Designing a minibinder for a helical face of an HPt domain

A surface that mixes oily side chains with charged and polar ones poses a chemical problem: a binder must cover the nonpolar parts without stripping water from polar groups and leaving them unpaired. The target here, an HPt domain-containing protein from Gammaproteobacteria, presents such a surface, built mostly from helices. Every structure and outcome below reflects a computer model's view of the interface, and none comes from a laboratory measurement.

Target sequence: MSQTAMDAGAFAEMKELMGSSFIEIITMCLQNLPEQLIQVEAAIKSQDADALFNVAHKMKSSCGSIGAFGLAKKIEVIELIGRDGTTNVSEQAYEELLSSATQVISILTAELATDGT

Starting binder, 93 residues: SKMTYKERIEKGQEVFQILLQKIQNGVEFEDIKEEAKEYFKEILGEDNKEFLKEIEDELEADNVDNNDILFATVPVTQYLQKKLKEEEAEEEQ

The predicted pose of the binder on its target:
């Protein structure tokens, strides 16, 4: 699995596979991902492990499907913490999540700009 | 009488747009969910019932919403493409 946030080959394959739906799919991901990051932070601040698990689980699934394997790996760290019933997310794990998510957001934003949306 | 994997993939590509349009027209969530399950049953078929069960279980999980339903079309279509590639590889032997 690549160390980058997005596997370029997997992303291109999903684009080809979904055809005309691709733009709506990545638009949905781009709209959801910032809100999901806010929900992660809110769950940590409120010490709500179930909320942390639920949001991370959804993030991991969608990121994995579009080929964002590096981001999905960072999300999985968060997911497992929530599943274990805690919100003990280290500063480093949180910073790595944000850095990786920023890379994916940049990639999706660039993709929408080039497809003439 | 049975759809080919290529036909199932084409249907999978359409299901996202069909469900999205119904959501935008105000169709109730429970109807969206049940319709999605019917489409997935049709295109995955009896030959993929274990994967179908996995998808159905995810759609019945707590806190599932319309976005989760829409996004499920992606892994379903990816699964069908995998099956088509496996079928094509066997035919080349």
């Amino acid at each position: 699995m690549s160390q980058t946030a997005m596997d370029a080959g997997a992303f291109a394959e999903m684009k080809e596979l979904m055809g005309s739906s691709f733009i709506e799919i990545i638009t949905m991901c781009l709209q959801n991902l910032p809100e999901q990051l806010i929900q992660v932070e809110a769950a940590i601040k409120s010490q709500d492990a179930d909320a942390l698990f639920n949001v991370a689980h959804k993030m991991k699934s969608s990121c994995g499907s579009i080929g964002a394997f590096g981001l999905a790996k960072k999300i999985e760290v968060i997911e497992l913490i929530g599943r274990d019933g805690t919100t003990n997310v280290s500063e480093q794990a949180y910073e790595e999540l944000l850095s990786s998510a920023t890379q994916v957001i940049s990639i999706l934003t660039a993709e929408l700009a080039t497809d003439g949306t | 009488s049975k759809m080919t994997y290529k036909e199932r993939i084409e249907k999978g590509q359409e299901v996202f747009q069909i469900l999205l349009q119904k959501i935008q027209n105000g169709v109730e969530f429970e109807d969206i969910k049940e319709e999605a399950k019917e489409y997935f049953k049709e295109i995955l078929g009896e030959d993929n019932k274990e994967f179908l069960k996995e998808i159905e279980d995810e759609l019945e999980a707590d806190n599932v919403d319309n976005n989760d339903i829409l996004f499920a079309t992606v892994p379903v279509t990816q699964y069908l493409q995998k099956k088509l590639k496996e079928e094509e590889a066997e035919e080349e032997q």

The binder meets the target mainly through its first and fourth helices. Each mutant is compared with the template, the best design up to that point.

The first mutant combines F16L and N63L. Binder F16, in helix 1, rests against target S21, E24, I25 and M28, while the loop residue N63 hydrogen bonds through its backbone to target K58. The predicted consequence for complex formation is negligible, and the template stays. L16 no longer reaches M28 and binder Q17 loses its hydrogen bond to target E24, but L63 keeps the backbone bond. A smaller nonpolar group at 16 apparently suffices.

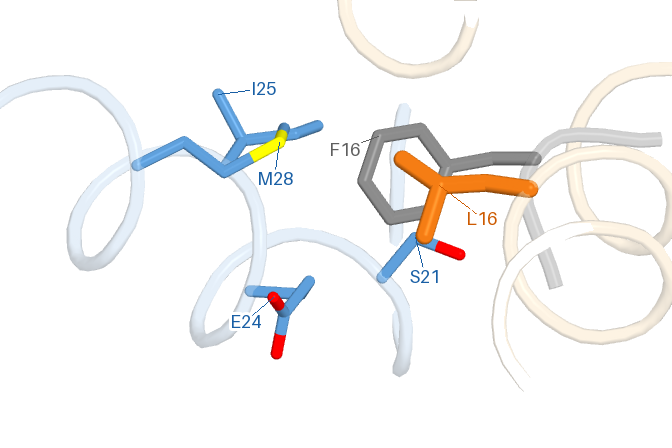
F16L beside target S21, E24, I25 and M28, with the old side chain gray, the new one orange and target residues blue. Dashes in these pictures mark polar contacts in a single prediction; some don't hold up in repeat predictions, and the text doesn't count them.

K85D reverses the charge of a helix 4 lysine that forms a salt bridge with target E13. The modelled association is about as strong as in the template, which is kept. D85 finds no steady partner, and binder E58 gains a hydrogen bond to target H57. The lost bridge may be worth little because water competes well for exposed charges.

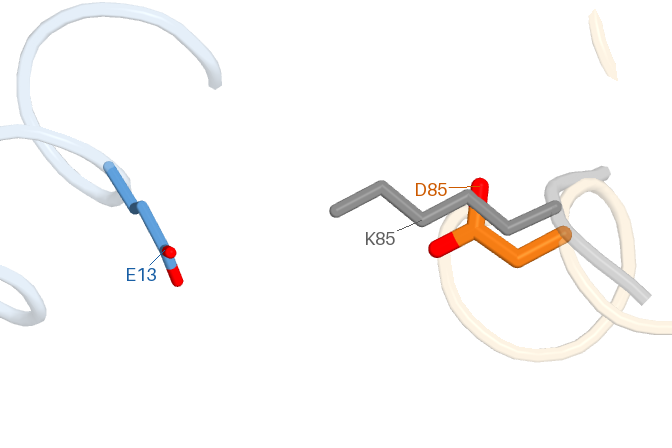
K85D near target E13.

E7Q and Q17P both fall in helix 1, where E7 has no steady target contact and Q17 hydrogen bonds to target E24. The pair seems to hurt predicted binding and is dropped. Q7 stays out of contact, P17 only grazes target S20 and S21, and binder Q13 and F16 lose some of their contacts. Proline lacks the amide hydrogen that a helix needs, so local distortion is plausible, although the mutations are not tested separately.

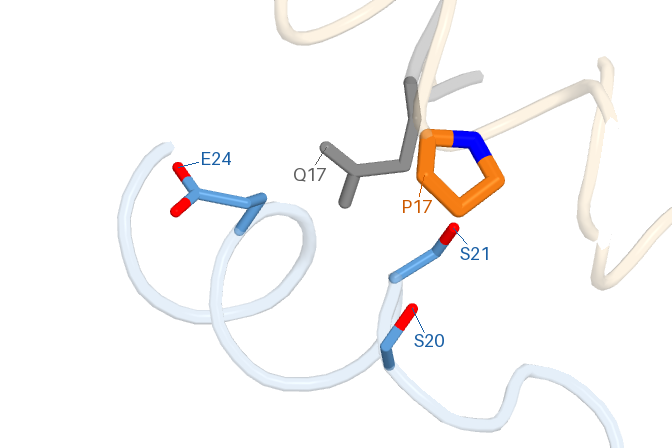
Q17P with target S20, S21 and E24.

F16K puts a charged chain in place of the ring lying on target S21, E24, I25 and M28. Predicted affinity declines sharply, and the mutation is discarded. K16 forms a salt bridge with E24 but leaves I25 and M28, and binder Q13 loses its hydrogen bonds to target L17 and S21. Leucine kept I25 covered and was tolerated, which suggests that a salt bridge cannot replace nonpolar packing here.

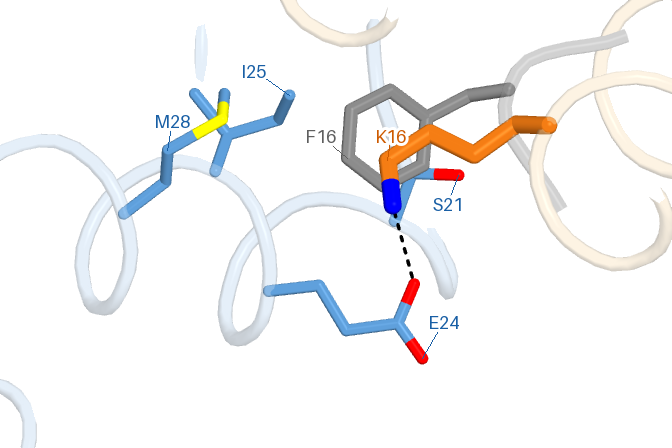
F16K among target S21, E24, I25 and M28.

Q78T shortens a helix 4 glutamine that lies against target L17 and hydrogen bonds to the backbone of target S65. Under this mutation, computed binding is worse, so Q78 remains. T78 scarcely reaches L17, the S65 bond disappears, and binder Q13 and L20 also lose contacts. Lost reach may matter in this template, as may threonine's branching near the backbone, which suits helices poorly.

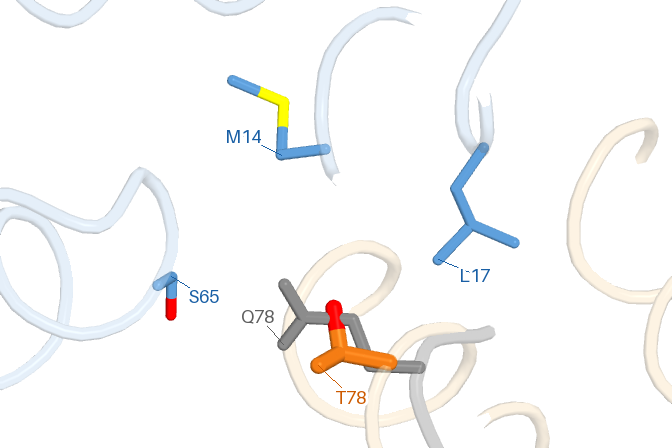
Q78T with target M14, L17 and S65.

The next mutant carries A61F and N67S. Binder A61, in a loop, has no steady target contact, and N67, in helix 4, leans on target M28. The predicted consequence is a gain, and this mutant becomes the template. F61 lies against target F53, N54 and H57, S67 hydrogen bonds to target N32, and binder E58 bonds to H57. Both the added aromatic surface and the new polar pairings could contribute, and this comparison cannot divide the credit.

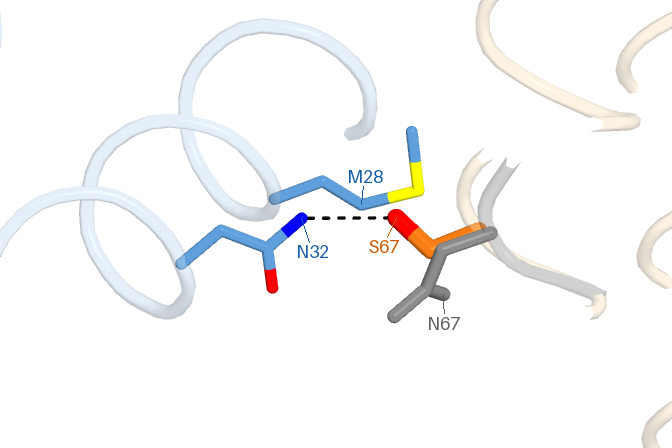
N67S beside target M28 and N32.

K85D is now tried in this template, where binder K85 has no steady target contact. The association is predicted to be about as strong as before, and the lysine stays. D85 is likewise unpaired, consistent with a position at the margin of the interface.

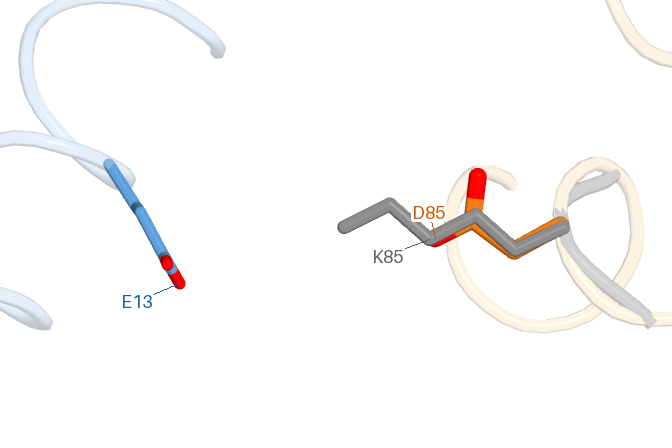
K85D and target E13.

N63S and F71Q alter the loop residue whose backbone bonds to target K58 and the helix 4 ring that sits on target M28, C29 and S62. Together they seem to hurt modelled binding, and neither is kept. S63 has no steady contact, Q71 retains only M28, and binder Q17, E58 and F61 lose contacts too. A polar amide is probably a poor substitute for a ring against methionine and cysteine, though the loop mutation may share the blame.

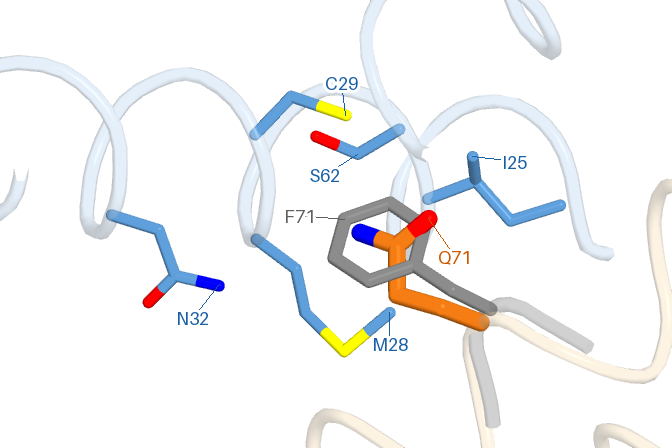
F71Q with target I25, M28, C29, N32 and S62.

P75D replaces a proline within helix 4 that only brushes target S65. Predicted affinity improves, and the mutant becomes the template. D75 hydrogen bonds to S65 and binder F16 now reaches target M18, although binder Q17, F61 and V74 give up contacts with target E24, N54 and S65, respectively. A carboxylate is a good acceptor for a serine hydroxyl, and removing proline may also let the helix settle better. Either effect could explain the gain.

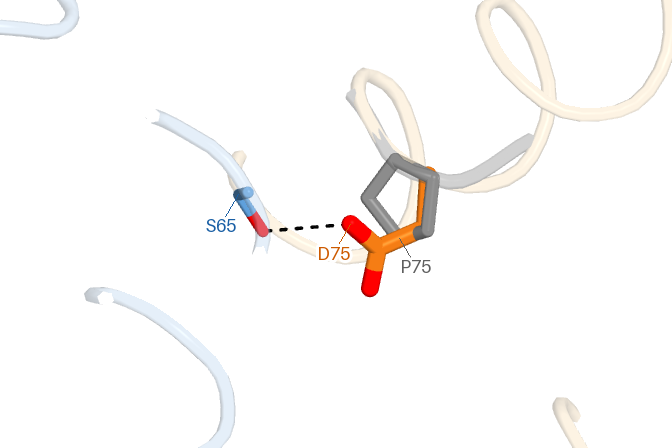
P75D beside target S65.

L20I and K85E change a helix 1 leucine resting on target E24 and the lysine that now just skims target E13. Under these mutations, predicted binding is essentially unaffected, and the template stands. I20 still meets E24, while E85 has no steady partner. Exchanging leucine for its isomer probably preserves the little that this contact requires.

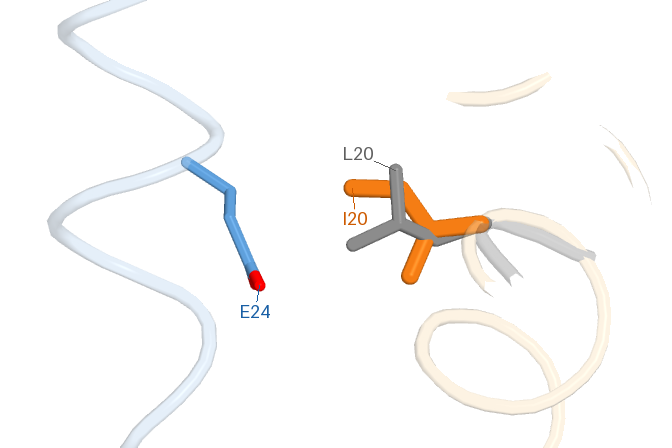
L20I against target E24.

N63G and Q78S trim the residue whose backbone bonds to target K58 and the glutamine that contacts target L17 and S65. The computed consequence is no real difference, so neither is adopted. G63 keeps the backbone bond, but S78 loses the S65 bond and hardly meets L17. Threonine suffered similar losses and fared worse, so those contacts alone do not explain the outcomes. Serine's lack of branching, the presence of D75 or the accompanying glycine could account for the contrast.

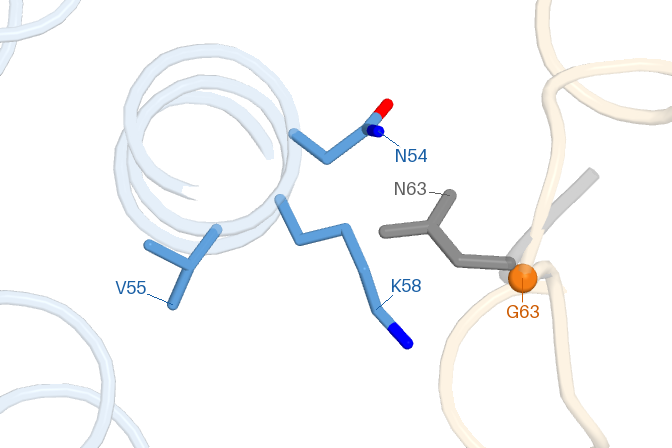
N63G with target N54, V55 and K58.

D68A removes a helix 4 carboxylate that forms a salt bridge with target K58. The mutant is expected to hold the target about as strongly as the template, which is retained. A68 makes no steady contact. Binder D65 also pairs with K58 in the template, which may make this bridge dispensable.

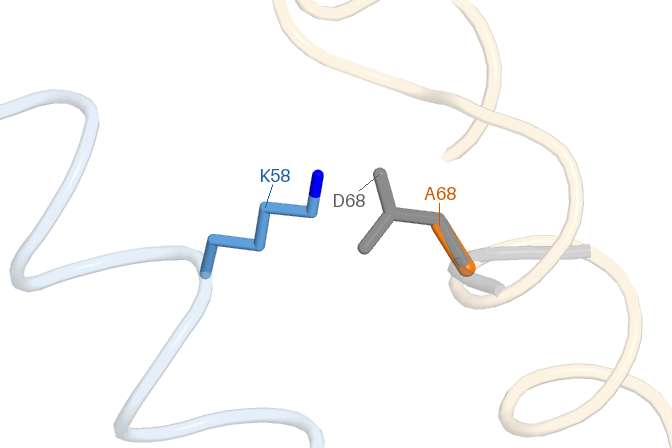
D68A near target K58.

N63S now appears alone, at the loop position bonded to target K58. The change seems to do nothing to predicted binding and is not kept. S63 preserves the backbone bond and touches target N54. This points to F71Q as the likelier cause of the earlier loss, although the template has since changed.

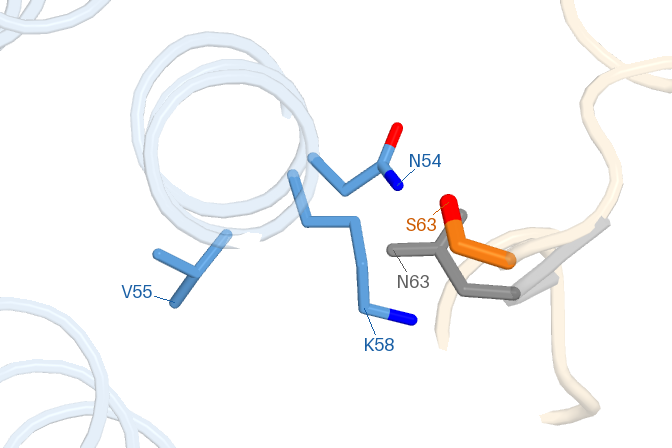
N63S beside target N54, V55 and K58.

D65Y and Q81L replace the loop aspartate paired with target K58 and a helix 4 glutamine lying on target L17. Modelled affinity holds steady, as does the template. Y65 makes only glancing contact with K58, while L81 touches target E13 as well as L17. Either both mutations matter little, or added packing offsets the lost salt bridge.

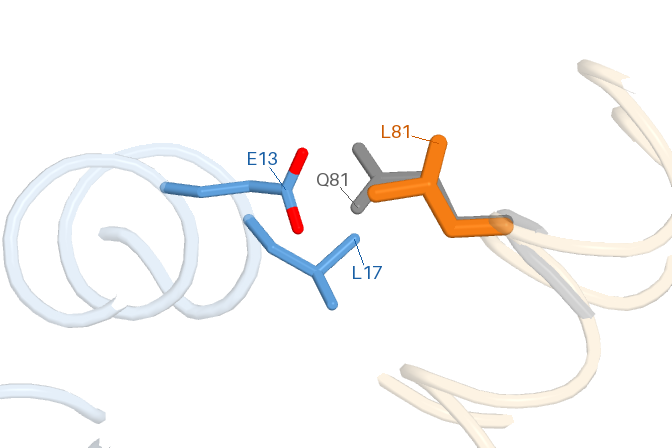
Q81L with target E13 and L17.

F16Y and L20F enlarge helix 1 side chains: F16 covers target M18, S21, E24, I25 and M28, and L20 meets E24. Under this pair, predicted binding is about the same, and the template is unchanged. Y16 hydrogen bonds to E24 and loses M28 but keeps M18, S21 and I25, while F20 still rests on E24. Unlike lysine, tyrosine engages the glutamate while still covering I25, which may be why it is tolerated.

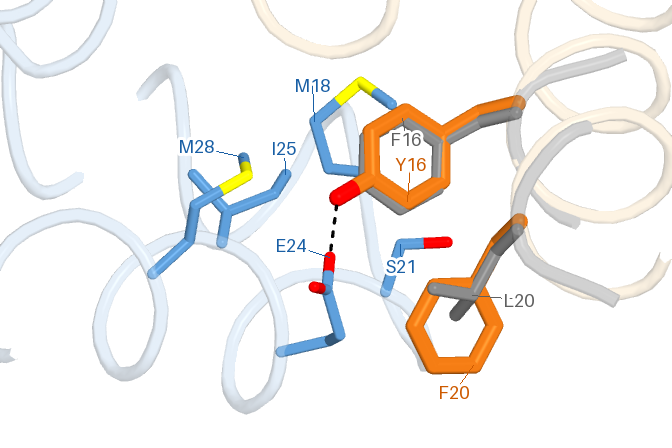
F16Y and L20F with target M18, S21, E24, I25 and M28.

F61L removes the binder loop's ring from target F53 and H57. The predicted consequence for the complex is negligible, and F61 stays. L61 is left with only a faint contact to H57. The ring's packing thus seems inessential in this template, which cautions against crediting it alone for the earlier gain.

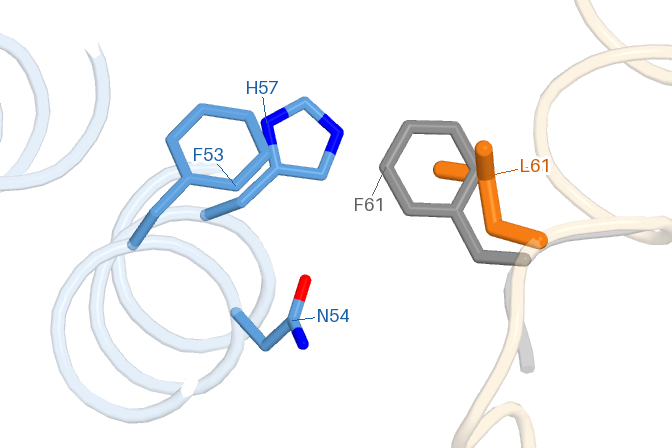
F61L near target F53, N54 and H57.

T77V swaps a hydroxyl for a methyl group where helix 4 meets target L17 and M18. The modelled association is about as strong as in the template, so threonine remains. V77 touches the same residues, suggesting that the shape these side chains share matters more than the hydroxyl.

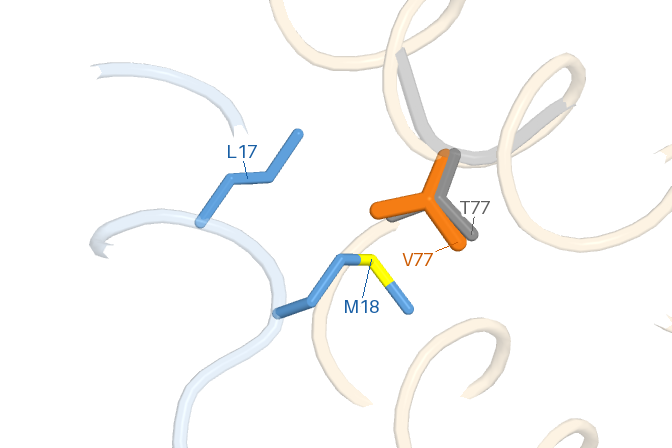
T77V against target L17 and M18.

E58A truncates a helix 3 glutamate that hydrogen bonds to target H57. The change seems to make no difference to computed binding and is not adopted. A58 has no steady contact. The lost bond may be worth little more than the bonds both partners can make with water.

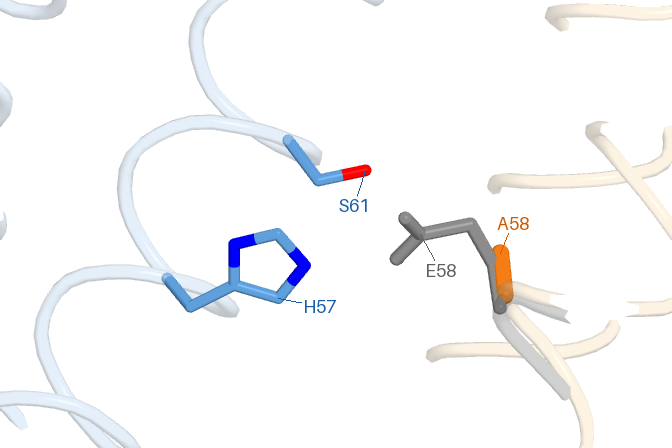
E58A with target H57 and S61.

F61M and N63L alter the loop positions that lie on target F53 and H57 and bond to target K58. Predicted affinity holds steady, and the template is retained. M61 keeps the ring's partners, while L63 keeps the backbone bond and touches target N54. Flexible methionine apparently fits the same surface, and a backbone bond need not depend on the side chain.

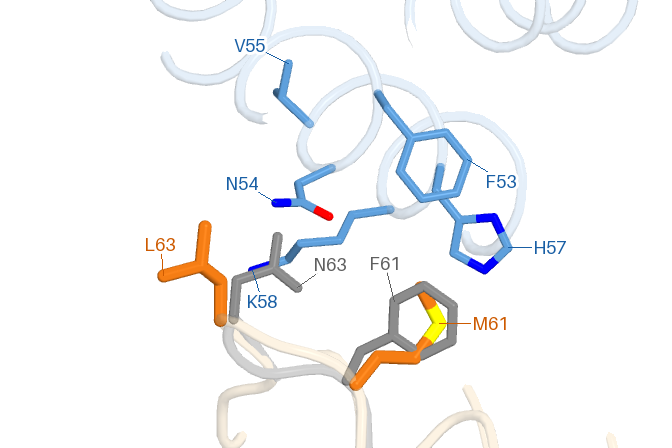
F61M and N63L with target F53, N54, V55, H57 and K58.

The best design overall carries A61F, N67S and P75D. It is predicted to bind far better than the starting design, and its interface is modelled with confidence.

Final binder: SKMTYKERIEKGQEVFQILLQKIQNGVEFEDIKEEAKEYFKEILGEDNKEFLKEIEDELEFDNVDNSDILFATVDVTQYLQKKLKEEEAEEEQ

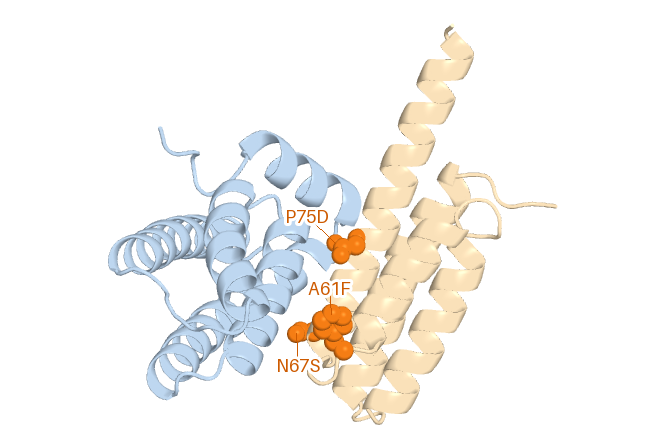
The final complex, with the target pale blue, the binder pale orange and side chains that differ from the start shown as orange spheres.

The predictions favor a binder that covers the target's nonpolar stretch of L17, M18, I25, M28 and C29. Binder position 16 needs substantial nonpolar surface, from phenylalanine or apparently leucine or tyrosine, and position 71 is best left as phenylalanine. L70 and V74 add to this cover, though neither is varied, and position 77 accepts threonine or valine. Around it, the predictions favor aspartate at 75 facing target S65, and serine at 67 facing target N32 together with phenylalanine at 61, where leucine or methionine also serves. Glutamine is the safe choice at 78.

Binder positions 20, 63 and 85 appear permissive, and the individual polar links to target E13, H57 and K58 seem dispensable. The choices to avoid are lysine at 16, threonine at 78 and, with less certainty, glutamine at 71 and proline at 17 within helix 1.